# Reading a Minibinder Interface, Swap by Swap

A methionine on a helix of bacterial 6-phosphogluconate dehydrogenase, decarboxylating 2, offers a flexible, oily side chain beside an exposed strand. This site is the target for an 84-residue minibinder.

Target sequence: MSQKGDIGVIGLAVMGQNLILNMNDNGFKVVAYNRTTSKVDEFLEGAAKGTNIIGAYSLEDLAAKLEKTA

Starting binder: SRREYIERKLEKRLDSVMKVLRLNKDFRVLVVILPVPASKKAVRRFMRRTFEAAKGVNVDEILVFDPEGKLLGVIEGGKLRDFL

Predicted structure:
């Protein structure tokens, strides 16, 4: 399956994590990115565990995961 | 609490984004949340760099927020607006 998101979020401090979790609860596919990329896996394995939130590990990776599928 | 206030303020912005995304499934949004407060000069520099970088990315709207949920700028339709 293609891993594409509706919305990307850069920044995984508390506000960013809460925004991502809120969007996910509302049925949106979110791609999460942070400049310190170890924070992405910490988030996915922690607060986002069990969700379908997508991790990105570079700006290029984030852009690819936000591409339209038209 | 202050945390609850910030989260409530962000939720209002989020409602608008979610409405657009529900109405147009081919619409892509990028949200950038700055990790720390930054000077107007630093934010403007960041916004300009982001504007140039976004020209190669197929995203319809980029929203930039400070750590407290204040909207600092929008990049949309090849245009940059700041609210500084």

Initially, the binder's first strand pairs with the target backbone from Asp6 to Ile10, while its first helix lies across the target's methionine, Met15. Every structure and binding effect here comes from computation, with nothing measured at the bench. Each variant applies its swaps to the template, meaning the best binder so far.

## 1. What does V31A/G69P do?

Result: Predicted affinity decreases sharply. Binder Val31, in the first strand, rests against target Ile7 and forms backbone hydrogen bonds with target Gly8 and Ile10; binder Gly69 sits in a loop. The variant cannot be placed reliably. Alanine's lost bulk or proline's rigidity could be responsible.

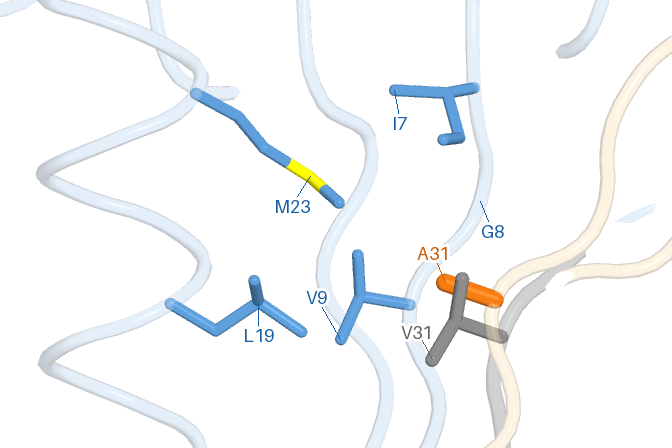
V31A with target Ile7, Gly8 and Val9, showing the old side chain in gray, the new in orange and the target in blue. Each close-up shows one of several predicted models, with close polar atoms joined by dashes; the text goes by what most predictions agree on, which may be fewer bonds.

## 2. How does L30H/P67I fare?

Result: Computed binding goes down. On the strand, histidine keeps leucine's contact with target Ile10 and hydrogen-bonds to the target's Gly8 backbone, while binder loop position 67 stays peripheral. The binder shifts, and its helix loses contacts with target Met15 and Leu19. Neither swap can be blamed individually.

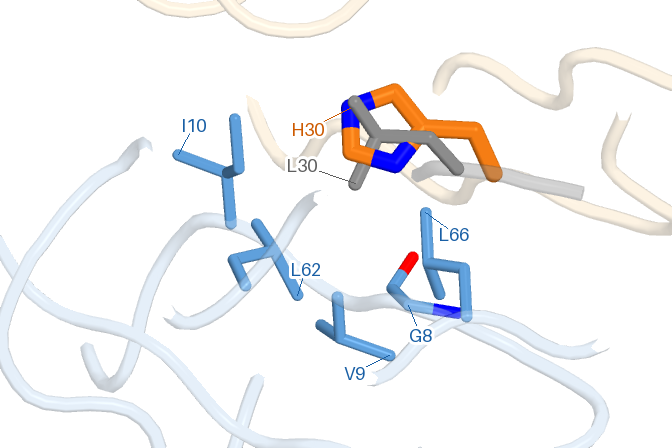
L30H beside target Gly8, Ile10, Leu62 and Leu66.

## 3. What about R28I/N58F in the loops?

Result: This variant comes out behind in the prediction. Isoleucine cannot reproduce binder Arg28's hydrogen bonds to the backbone of target Gly5 and Leu66, and phenylalanine loses binder Asn58's contact with target Lys68. Either loss may matter, and the binder also repositions.

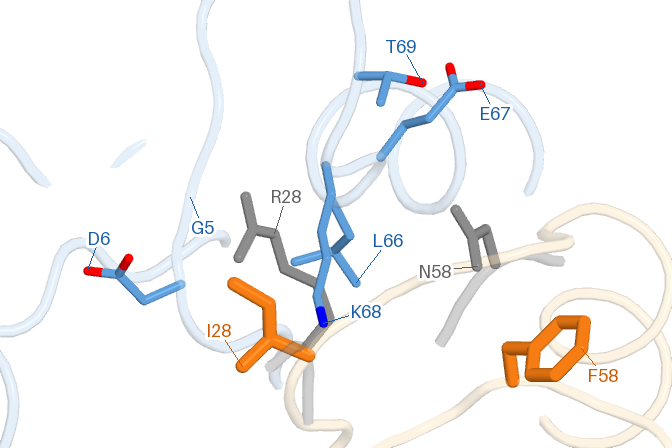
R28I/N58F near target Gly5, Asp6, Leu66 and Lys68.

## 4. What happens with L30D?

Result: Predicted binding is greatly reduced. Binder Leu30 lies against target Gly8 and Ile10, and with aspartate no dependable complex emerges. Together with the histidine variant, this suggests a preference for nonpolar side chains here, since burying polar groups means stripping away their water.

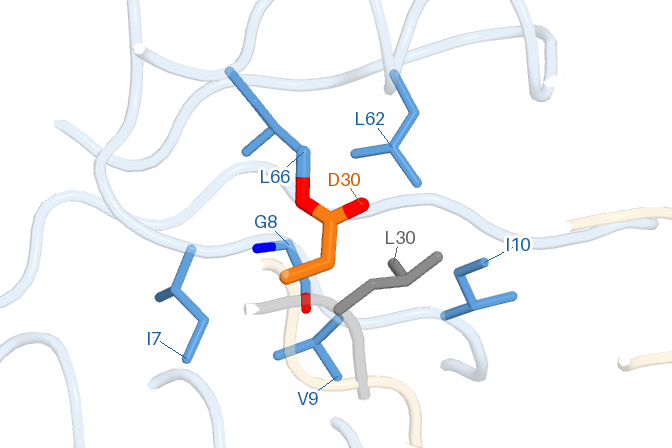
L30D facing target Gly8, Ile10, Leu62 and Leu66.

## 5. Does V29I change anything?

Result: Predicted affinity decreases. Like valine, isoleucine at this strand position touches target Ile7 and pairs with the backbone of target Asp6 and Gly8. Those preserved contacts do not explain the decline.

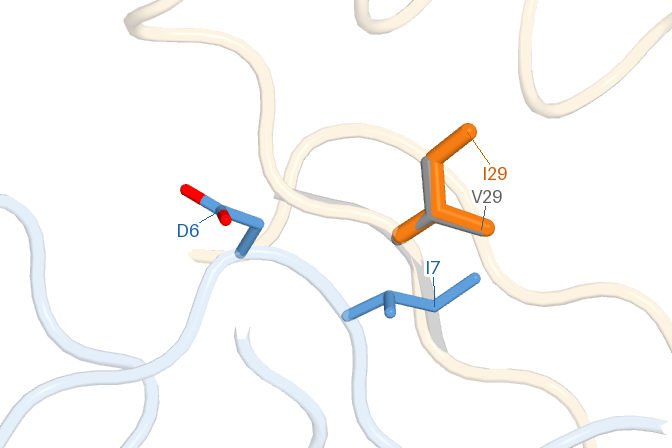
V29I next to target Asp6 and Ile7.

## 6. How does the first helix take R22S?

Result: Computed binding goes down. Binder Arg22 hydrogen-bonds to target Asn26 and leans on target Phe28. Serine, probably too short, loses the bond and only grazes the ring.

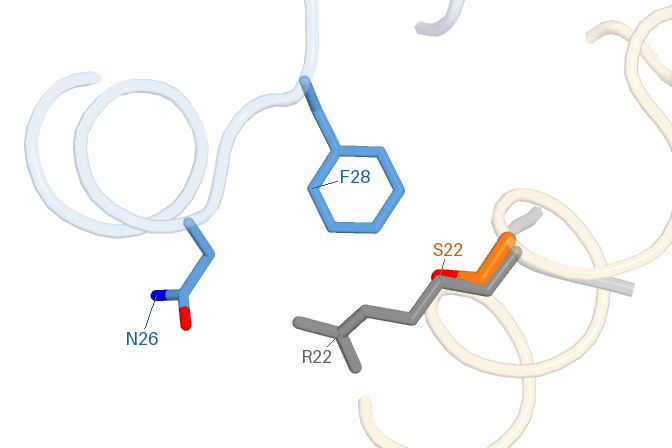
R22S opposite target Asn26 and Phe28.

## 7. What does V29I/D66S do?

Result: Predicted binding is essentially unchanged. Position 29 keeps its strand contacts, and binder loop position 66 merely brushes target Met15 either way. Serine may offset the cost of V29I alone, though the contacts do not show how. The template stays.

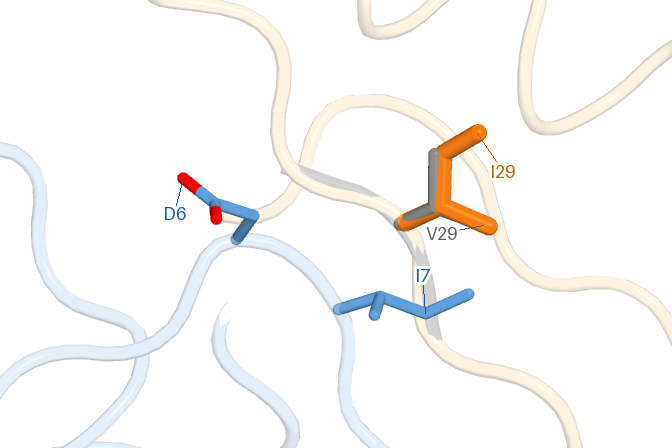
The V29I swap of this pair, with target Asp6 and Ile7.

## 8. What follows the charge reversal E61R?

Result: The variant falls far behind in the prediction. Neither side chain at this second-strand position makes lasting contact with the target. Elsewhere, hydrogen bonds to target Gly5, Asn18 and Asn26 vanish while the binder helix gains some packing, so the effect appears indirect.

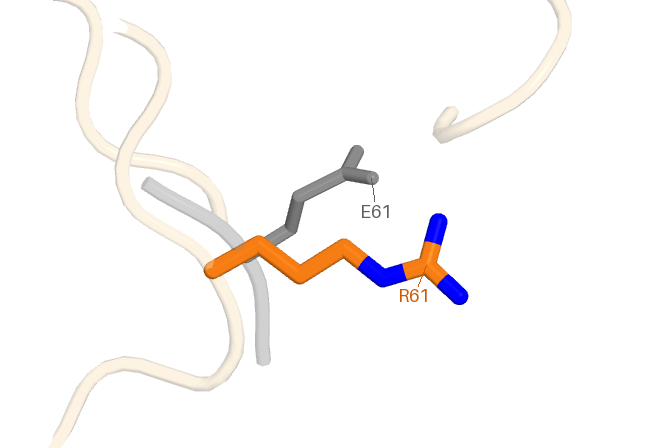
E61R, with no target residue near enough to draw.

## 9. How does I33L compare?

Result: Computed binding holds about level. Leucine preserves this strand position's backbone bond to target Ile10 and its contact with target Met15, and also reaches target Val9. Rearranging the same atoms apparently matters little, and the swap is not kept.

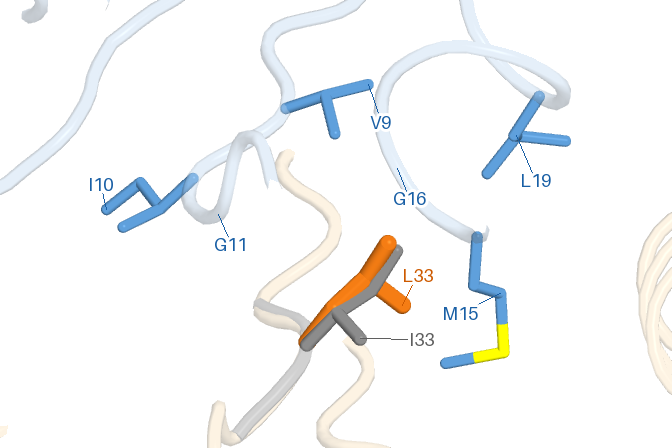
I33L among target Val9, Ile10, Met15 and Leu19.

## 10. What does D26A do in a loop?

Result: Predicted affinity decreases steeply. Binder Asp26 sits against target Lys68, which alanine hardly reaches, and binder Asn58 loses that lysine too. A negative charge near the positive lysine may help organize these loops.

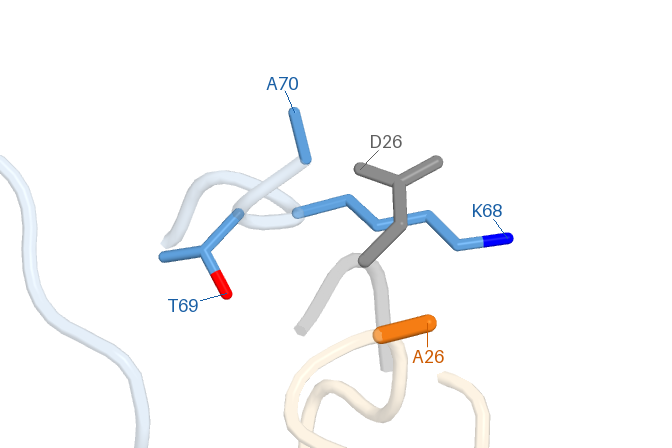
D26A near target Lys68, Thr69 and Ala70.

## 11. What about L21F in the first helix?

Result: Computed binding goes down a long way. Binder Leu21 nestles against target Phe28, but with phenylalanine the binding arrangement becomes uncertain. The larger, stiffer side chain may crowd this spot.

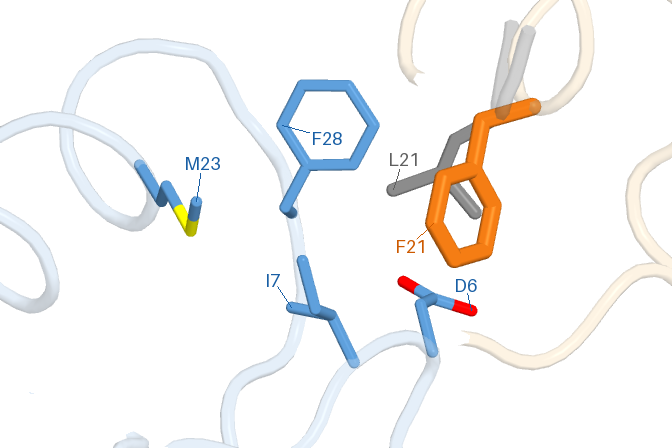
L21F with target Ile7, Met23 and Phe28.

## 12. How does the strand respond to V29W?

Result: Predicted binding is severely reduced. Valine fits beside target Ile7, whereas tryptophan yields no trustworthy placement. Its bulky rings plausibly disrupt the backbone pairing that valine and isoleucine both maintain.

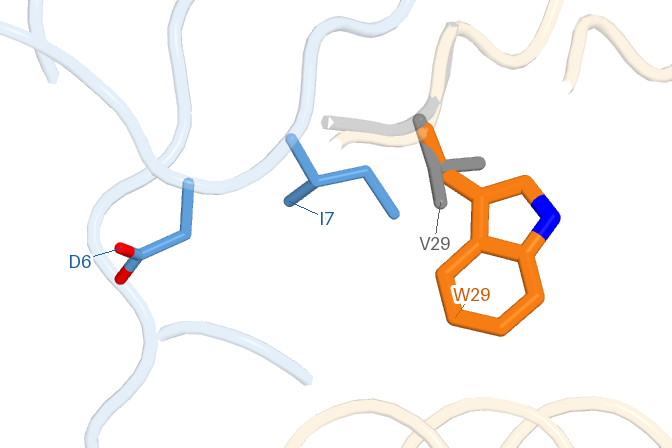
V29W alongside target Asp6 and Ile7.

## 13. Where does E7Q/L21Q land?

Result: It comes out behind in the prediction. In the binder helix, Gln7 loses glutamate's hydrogen bond to target Asn18, and Gln21 trades leucine's contact with target Phe28 for hydrogen bonds to target Asp6. The new bonds seemingly fail to repay the losses, though the swaps' effects cannot be separated.

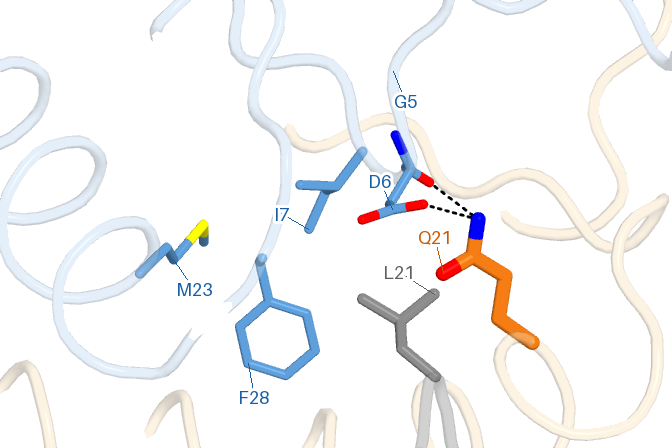
L21Q near target Asp6, Ile7 and Phe28.

## 14. Does V57T matter?

Result: Predicted affinity stays about the same, so the starting design remains the template. Threonine gives up valine's contact with target Ala63, suggesting that this binder loop contact contributes little.

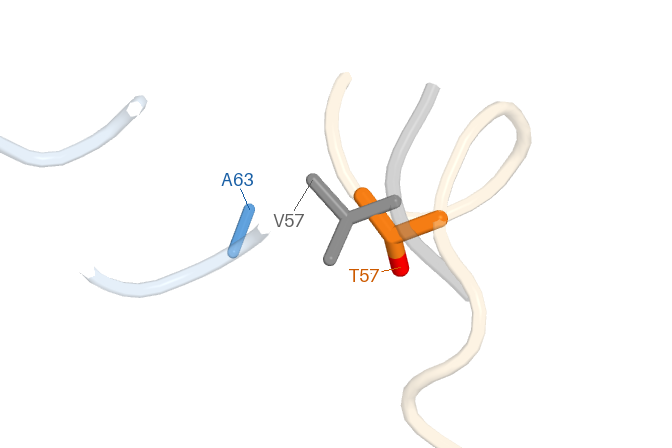
V57T beside target Ala63.

## 15. What happens with I33F?

Result: Predicted affinity increases greatly. Phenylalanine retains isoleucine's backbone bond to target Ile10 and contact with target Met15, then extends to target Val9, Gly16 and Leu19. Its broad ring probably fills the nonpolar space between the target's strand and helix more fully than isoleucine or leucine. This variant becomes the template.

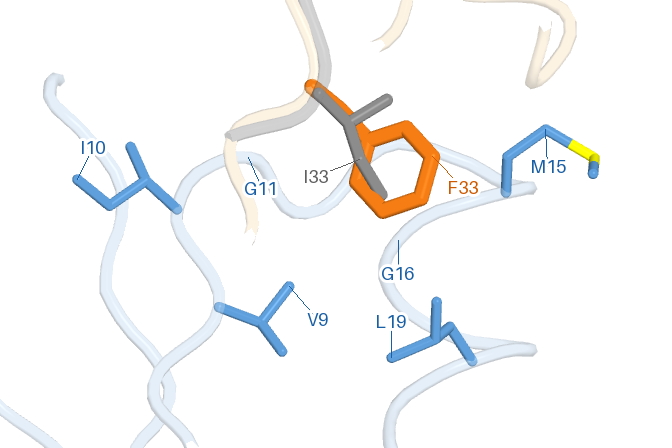
I33F among target Val9, Met15, Gly16 and Leu19.

## 16. How does K12Q/V29I fare?

Result: Computed binding goes up substantially, and both swaps join I33F in the template. In the binder helix, Gln12 skims target Arg35, where lysine had no stable partner. Binder Ile29 keeps valine's contacts.

The binder shifts, its helix giving up contacts with target Leu19, Met23 and Asn26 for others with target Ile10 and Leu59. Similar shifts accompany losses in variants 2 and 3, so movement alone is no explanation. V29I now has different company from its earlier appearances, and neither swap earns sole credit.

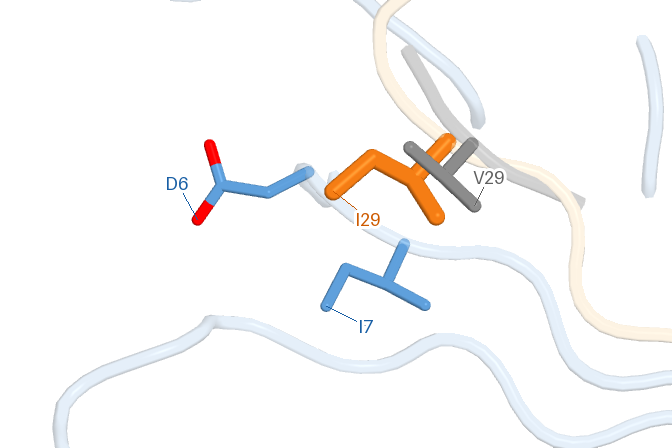
V29I shown with target Asp6 and Ile7.

## 17. What does D82M do in the fourth strand?

Result: Predicted binding is reduced, and the template stands. Neither aspartate nor methionine engages the target consistently, leaving the drop unexplained.

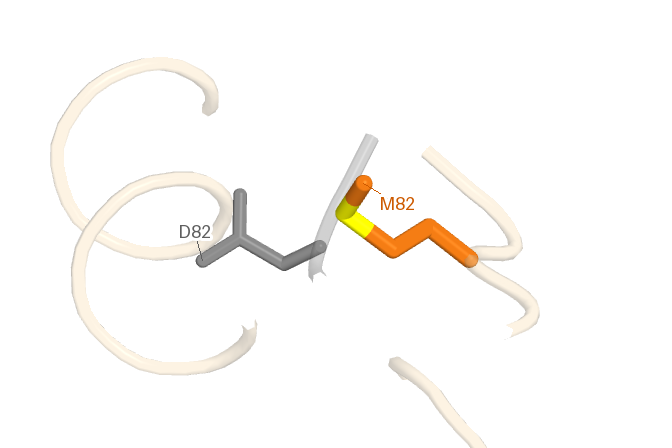
D82M, with the old binder overlaid on the new pose and no target residue close enough to draw.

## What this target wants

The best design overall carries K12Q/V29I/I33F and comes out far ahead of the start in the prediction.

Its sequence: SRREYIERKLEQRLDSVMKVLRLNKDFRILVVFLPVPASKKAVRRFMRRTFEAAKGVNVDEILVFDPEGKLLGVIEGGKLRDFL

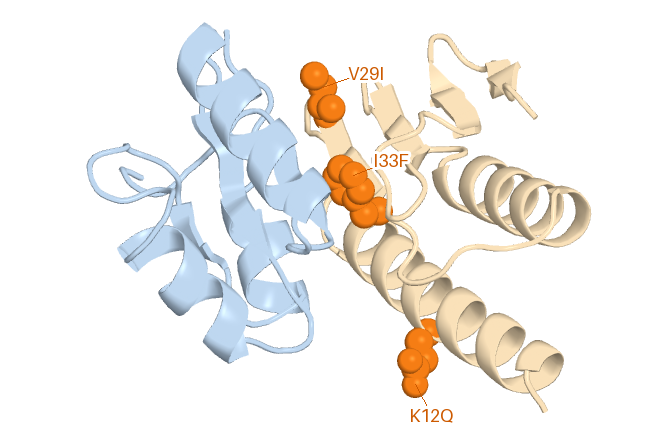
The final complex, with the target pale blue, the binder pale orange and side chains that differ from the start as orange spheres.

The predictions favor a binder strand whose positions 29, 31 and 33 pair with the backbone of target Asp6, Gly8 and Ile10. Its side chains are best kept nonpolar: valine or isoleucine at 29, depending on context, leucine at 30 and valine at 31. The clearest single gain is phenylalanine at 33, against target Val9, Met15, Gly16 and Leu19.

In the best model, binder Val20 and Leu23 supply nonpolar contact around target Ala63, and binder Phe27 meets target Leu66. Complementary charges add salt bridges, from binder Lys19 to target Glu60 and from binder Asp60 to target Lys68.

Judging from the starting template, the predictions also favor keeping binder Leu21, Arg22, Asp26 and Glu61, while Asp82 is preferred to methionine in the best design. They disfavor a negative charge at position 30 and bulky rings at 21 or 29, and they caution against assuming that residues outside the interface are free to change.